# Tuning a helical minibinder against a PemK/MazF family toxin

Our target is a PemK/MazF family toxin from a type II toxin-antitoxin system. The site we are looking at is made mostly of loops, with a small contribution from a helix near the end of the chain.

Here is the target sequence: MRGEVFRLRASRGSRGHEQSGSRYAVVVQSDQLPLSTWVVAPTSTSARPASFRPEVAIGGVSTRVLAEQAAAVDPGRLGKSVGFLGFDEMHRVDAAMRIVFAL

And here is the starting binder, 75 residues long: GRAERRRRGLEAMRRAISQLEELREADVSDEERARRGDRIMIKYIPAFDAAGPEDDPELNRLYDEADALLMEARS

Predicted starting complex, target first:
């Protein structure tokens, strides 16, 4: 569902291969779109702040939603659901998406 | 390689700073200035991220400068 947070599966390679700072994906597509792929925005703790990168808390840890990196992904590439962003957090993600799409 | 990505990241941030400084002087509405500021930063952030800016004082100093100009454009 929109605002649902999933663990982002690490890019599978040799042991020790990992993406810096990206751990979760936030669903940003409308709940009214029954797509076989999902549009998600990744999170990162190491990404620098920007007006289109709202800060949210996931599992009690502050991170940034990288709205400018939103992409369609196969749901099989996503790990476990870890809950939902709060209303205020998702409102800020909405504002970031409007910036990214120039709406 | 790494040195080349770093050079591109530095150049990207310098261009972002220059364009944000020009935007400060533009005769546009506050709303349009904020939008253009965001687009400038979106344009150059991929090269900054690709440069591997962790523990790079110069890359981060330039990012801080660009971000401050963007915040000013959005005020």

Every structure and every effect you will hear about comes from computation, with no experiment behind it.

On the target, one loop runs from Arg48 through Pro49, Ala50, Ser51 and Phe52 to Arg53. Nearby are Glu68, Gln69 and Ala102, along with the helical residues Ile99 and Val100.

The binder meets this surface with its second and third helices. From helix 2, Met41, Ile42 and Ile45 gather around the target's Phe52, while Asp38, Phe48 and Asp49 reach the target's Ser51, Arg48 and Arg53, respectively. From helix 3, Asn60, Tyr63 and Asp64 converge on the target's Arg48, and Arg74 rests against its Ser51.

We compare each mutant with the parent, meaning the best design so far.

## Q19E

We begin with Q19E, which is predicted to stabilize the complex. Binder position 19 lies in helix 1, and neither the glutamine nor the glutamate keeps in touch with the target. The added negative charge might suit this arginine-rich helix, but the contacts offer no explanation. Glu19 becomes part of the parent.

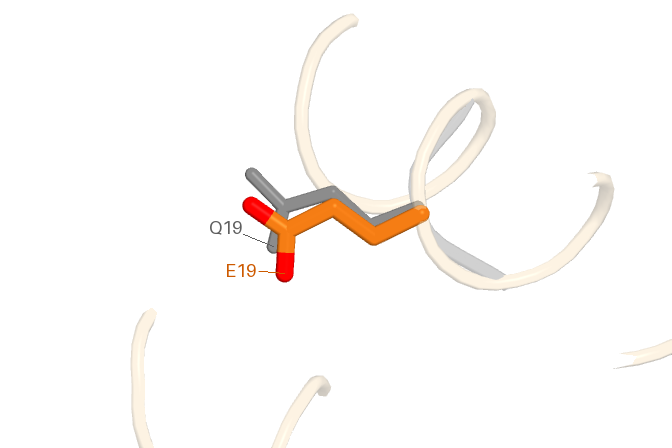
Q19E, with no target residue near enough to draw; in the close-ups, the old side chain is gray, the new one orange and target residues blue. The close-ups each come from a single predicted structure, whose polar contacts are dashed; the text follows the consensus of the predictions, so the two can differ.

## I42K and D49E

Together, I42K and D49E are predicted to destabilize the complex severely, and the mutant has no reliable binding pose. Both sit in helix 2. In the parent, Ile42 nestles against the target's Phe52, Ile99 and Val100, and Asp49 forms a salt bridge with its Arg53. Lysine would bring a charge into a greasy patch, and glutamate would push a carboxylate farther out, near the target's Glu68. Either could be responsible, and we keep neither.

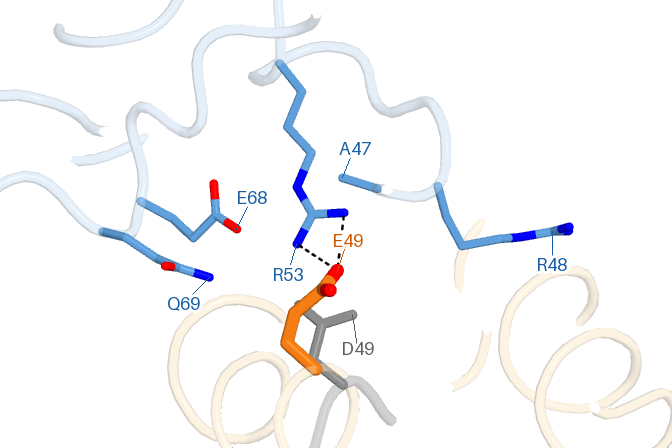
D49E, with the target's Arg48, Arg53, Glu68 and Gln69.

## R39K and D64P

For R39K with D64P, the prediction is a strong destabilization, again without a trustworthy pose. The binder's Arg39, in helix 2, has no lasting partner on the target, whereas Asp64, in helix 3, makes a salt bridge to the target's Arg48. Proline cannot form that bridge, and it lacks the backbone NH that a helix relies on. That makes it the likelier culprit, though this pair cannot prove it. The parent stands.

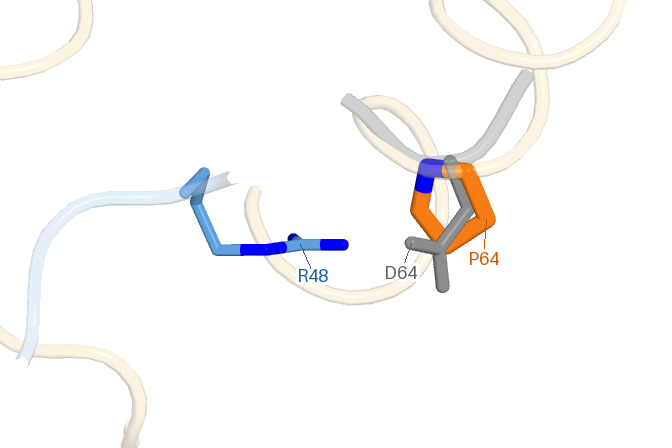
D64P laid onto the parent's pose, beside the target's Arg48.

## E54Q

The single replacement E54Q is predicted to destabilize the complex greatly, leaving its arrangement uncertain. The binder's Glu54 lies in the loop between helices 2 and 3 and has no persistent contact with the target, so the contacts do not account for this. Perhaps its charge helps set up the loop, or attracts the target's arginines from a distance. We keep the glutamate.

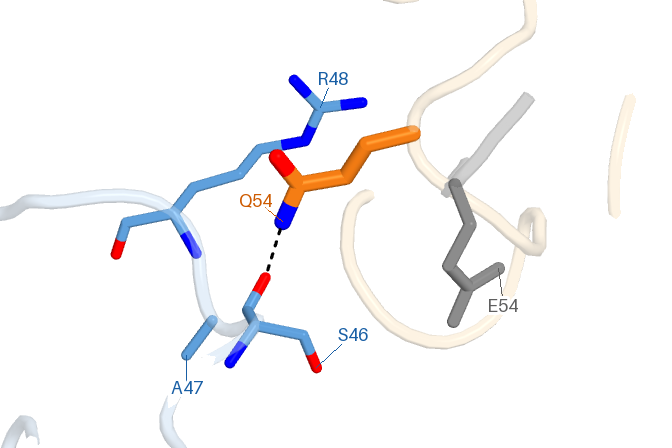
E54Q, with the target's Ser46, Ala47 and Arg48.

## F48Y

F48Y adds just a hydroxyl group, and it is predicted to destabilize the complex sharply. The binder's Phe48, in helix 2, lies against the target's Arg48, and the tyrosine ring does the same. So we have no lost contact to point to. One possibility is that the hydroxyl is crowded, or shielded from water without a partner. Phenylalanine stays.

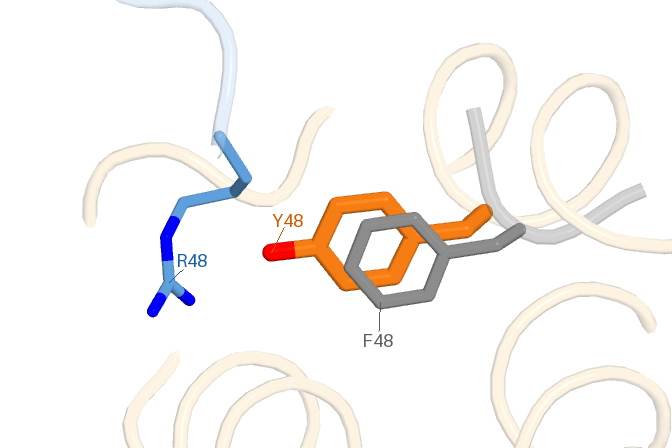
F48Y next to the target's Arg48.

## R39K

Now take R39K alone: it is predicted to destabilize the complex. Neither arginine nor lysine at this helix 2 position holds on to the target, so the reason is unclear, and the replacement is dropped. This loss is smaller than that of the earlier pair, which suggests that Pro64 did damage of its own there.

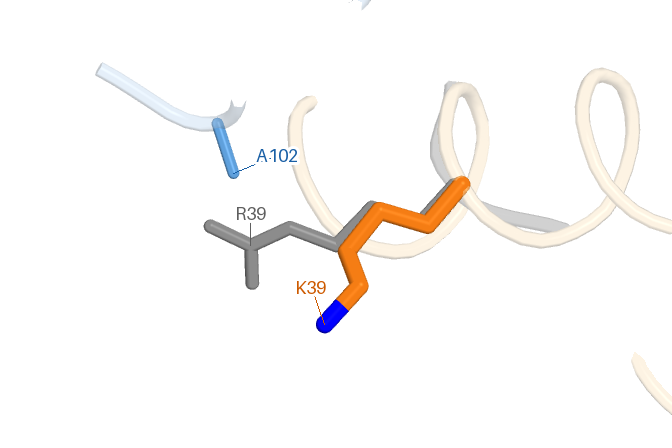
R39K near the target's Ala102.

## D38N and R74P

Combining D38N with R74P is predicted to make the complex less stable. In helix 2, Asn38 preserves what the aspartate did, hydrogen bonding to the target's Ser51 and touching its Ile99. At the end of helix 3, Pro74 gives up the arginine's contact with the target's Ser51. The binder's Ile42 also loses touch with the target's Ile99. These losses may explain the result, but we cannot divide it between the replacements, and both are discarded.

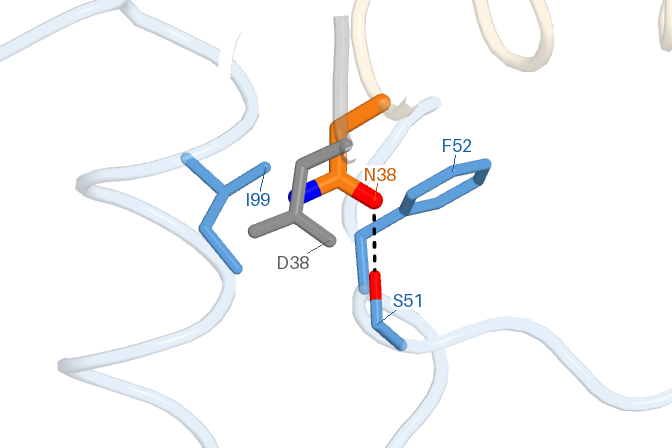
D38N, with the target's Ser51, Phe52 and Ile99.

## L62I and L70E

A large destabilization is predicted for L62I with L70E, and no dependable pose emerges. Both leucines belong to the binder's helix 3, and neither regularly touches the target. Any explanation is therefore indirect. Isoleucine favors a helix less than leucine does, and glutamate puts a charge where a nonpolar side chain may have helped hold the fold together. We retain both leucines.

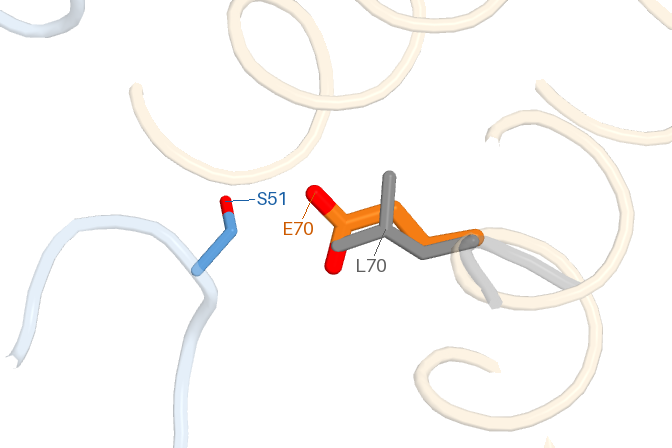
L70E laid onto the parent's pose, with the target's Ser51.

## R39Q

With R39Q, the binder is predicted to form a more stable complex. Where Arg39 had no regular partner, Gln39 hydrogen bonds to the backbone of the target's Ile99. Compare the side chains we have seen at this helix 2 position: arginine and lysine are long and charged, and neither settles on the target. The shorter, neutral amide apparently has the reach and geometry to do so. Gln39 joins Glu19 in the parent.

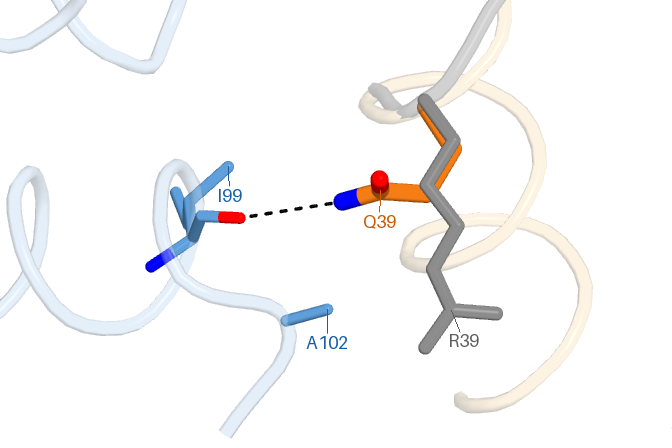
R39Q, with the target's Ile99 and Ala102.

## D49Q

D49Q is predicted to destabilize the complex heavily, and the mutant cannot be placed with confidence. The binder's Asp49, in helix 2, pairs with the target's Arg53 but also sits close to the like charge of its Glu68. A neutral amide would remove both the attraction and the repulsion, while lengthening the side chain. The outcome suggests that the short, charged aspartate is worth its awkward neighbor, and it stays.

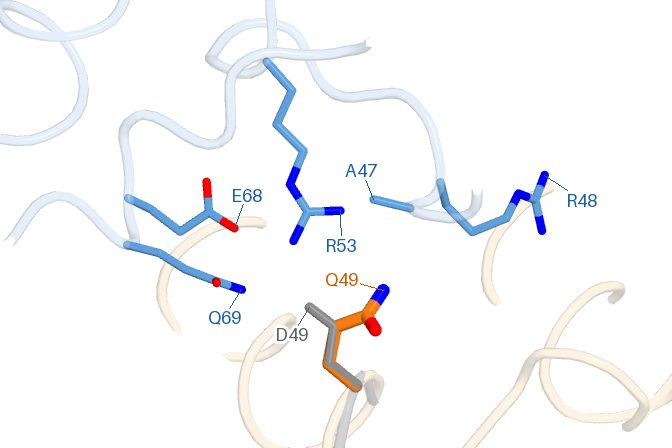
D49Q laid onto the parent's pose, with the target's Arg53, Glu68 and Gln69.

## Y63F

Removing a hydroxyl through Y63F is predicted to destabilize the complex. In helix 3, the binder's Tyr63 leans its ring on the target's Arg48 and hydrogen bonds to the backbone of its Pro49. Phenylalanine keeps the ring contact and loses the hydrogen bond, so we can reasonably infer that the bond contributes. We keep the tyrosine.

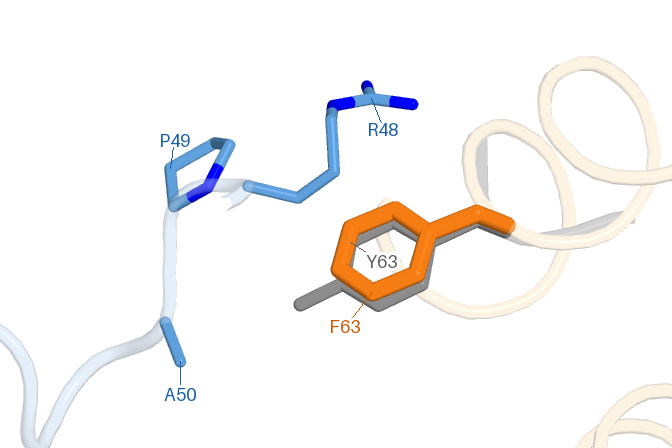
Y63F, with the target's Arg48, Pro49 and Ala50.

## M41Q and D49E

The mutant carrying M41Q and D49E is predicted to destabilize the complex drastically, with no well-defined pose. The binder's Met41 normally covers part of the target's Phe52, and a polar glutamine is probably a poorer companion for that ring. Farther along helix 2, Glu49 keeps the charge that pairs with the target's Arg53 but changes its reach. Glu49 has now appeared in two strongly destabilized mutants, each time with another replacement, so its own effect is unresolved. The parent is unchanged.

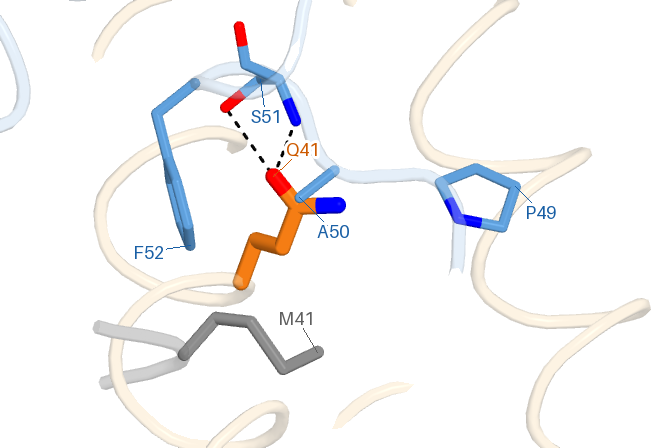
M41Q, with the target's Pro49, Ala50, Ser51 and Phe52.

## E54Q in the current parent

We return to E54Q, now alongside Gln39, and a large destabilization is again predicted. This time we have a pose to inspect. The binder's loop residue 54 stays clear of the target as either side chain, but the salt bridge between the binder's Asp64 and the target's Arg48 disappears. That hints that Glu54 supports the interface indirectly, and it remains in place.

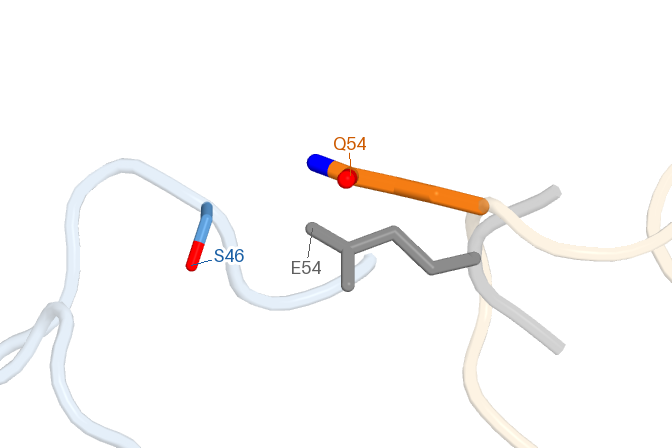
E54Q near the target's Ser46.

## D49V

The prediction for D49V is a far less stable complex, whose pose is uncertain. Valine is close to aspartate in size, but it is nonpolar and cannot form a salt bridge with the target's Arg53. It is also a poor helix former. Together with the glutamine mutant, this suggests that helix 2 needs a negative charge here, even with the target's Glu68 nearby. Asp49 is retained.

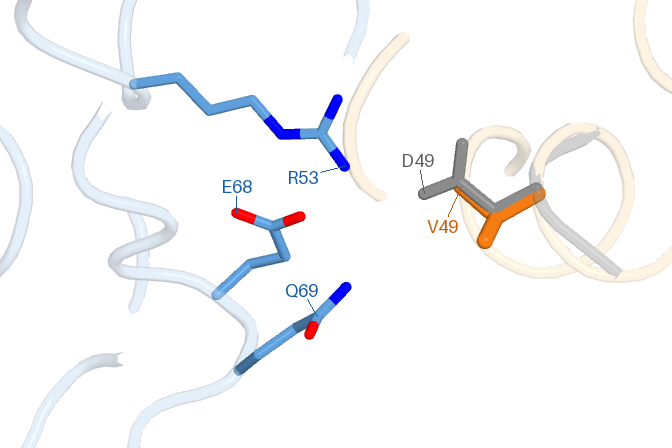
D49V laid onto the parent's pose, with the target's Arg53, Glu68 and Gln69.

## I42L and D67Y

I42L and D67Y together are predicted to stabilize the complex. In this parent, the binder's Ile42 touches the target's Phe52 and Ile99. Leu42 keeps Phe52 and trades Ile99 for Glu68 and Val100. Over in helix 3, Asp67 only grazes the target's Pro49, whereas Tyr67 settles against it. Aromatic rings often pair well with proline, and leucine preserves the nonpolar character of position 42. Both are plausible contributors, neither is tested alone, and both are carried forward.

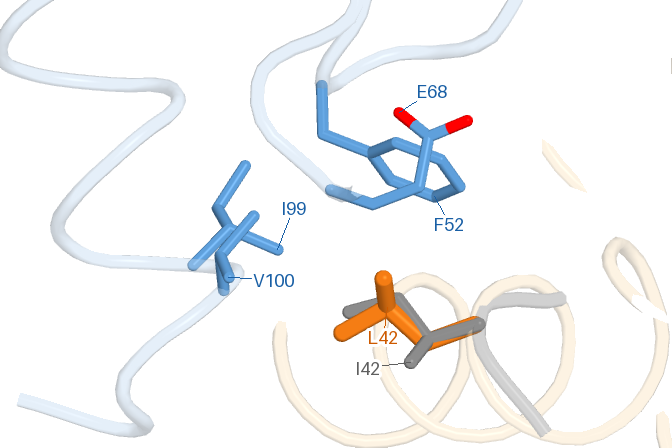
I42L, with the target's Phe52, Glu68, Ile99 and Val100.

## D38M and D64Y

Pairing D38M with D64Y is predicted to destabilize the complex profoundly, and no convincing pose is found. In helix 2, methionine would give up Asp38's hydrogen bond to the target's Ser51. In helix 3, tyrosine would give up Asp64's salt bridge to the target's Arg48. Each also puts a bulky side chain in place of a small acid, so either could cause the loss. We keep both aspartates.

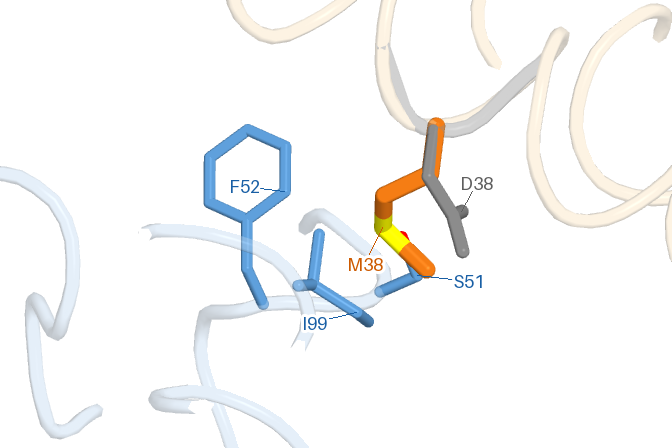
D38M laid onto the parent's pose, with the target's Ser51, Phe52 and Ile99.

## What this target wants from a binder

The best design carries Q19E, R39Q, I42L and D67Y. Its complex is predicted to be far more stable than the starting one, and its interface is modelled with confidence.

Here is its sequence: GRAERRRRGLEAMRRAISELEELREADVSDEERARRGDQIMLKYIPAFDAAGPEDDPELNRLYDEAYALLMEARS

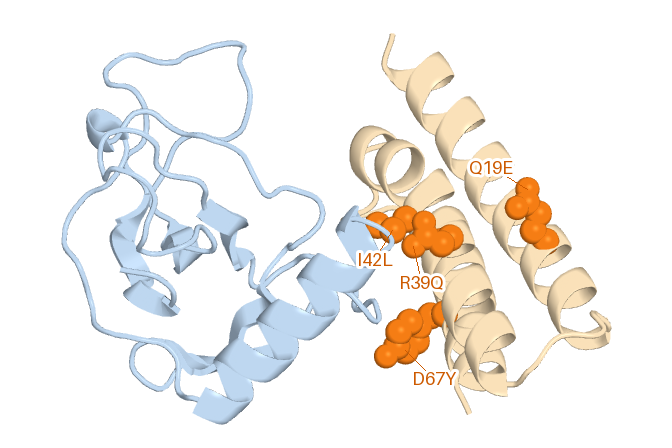
The whole final complex, with the target in pale blue, the binder in pale orange and the side chains that differ from the start as orange spheres.

So what do the predictions favor? Around the target's Phe52, they favor nonpolar side chains, supplied here by the binder's Met41, Leu42 and Ile45. For the target's Arg53, they favor an aspartate at binder position 49. The target's Arg48 is held by a mixture: the rings of the binder's Phe48 and Tyr63, a hydrogen bond from Asn60 and a salt bridge from Asp64.

The predictions also favor hydrogen bonds to the target's backbone, from the binder's Gln39 to Ile99 and from its Tyr63 to Pro49. The binder's Tyr67 adds a ring against that proline, while Asp38 and Arg74 attend to the target's Ser51. Outside the interface, glutamate is preferred over glutamine at binder positions 19 and 54.

On this evidence, avoid neutralizing the binder's Asp49 or Glu54, adding a hydroxyl to Phe48, removing the one on Tyr63, or placing lysine at 39. With less certainty, because these came in pairs, be wary of polar or charged side chains at binder positions 41 and 42, bulky ones at 38 and 64, prolines in helix 3, and changes to Leu62 and Leu70.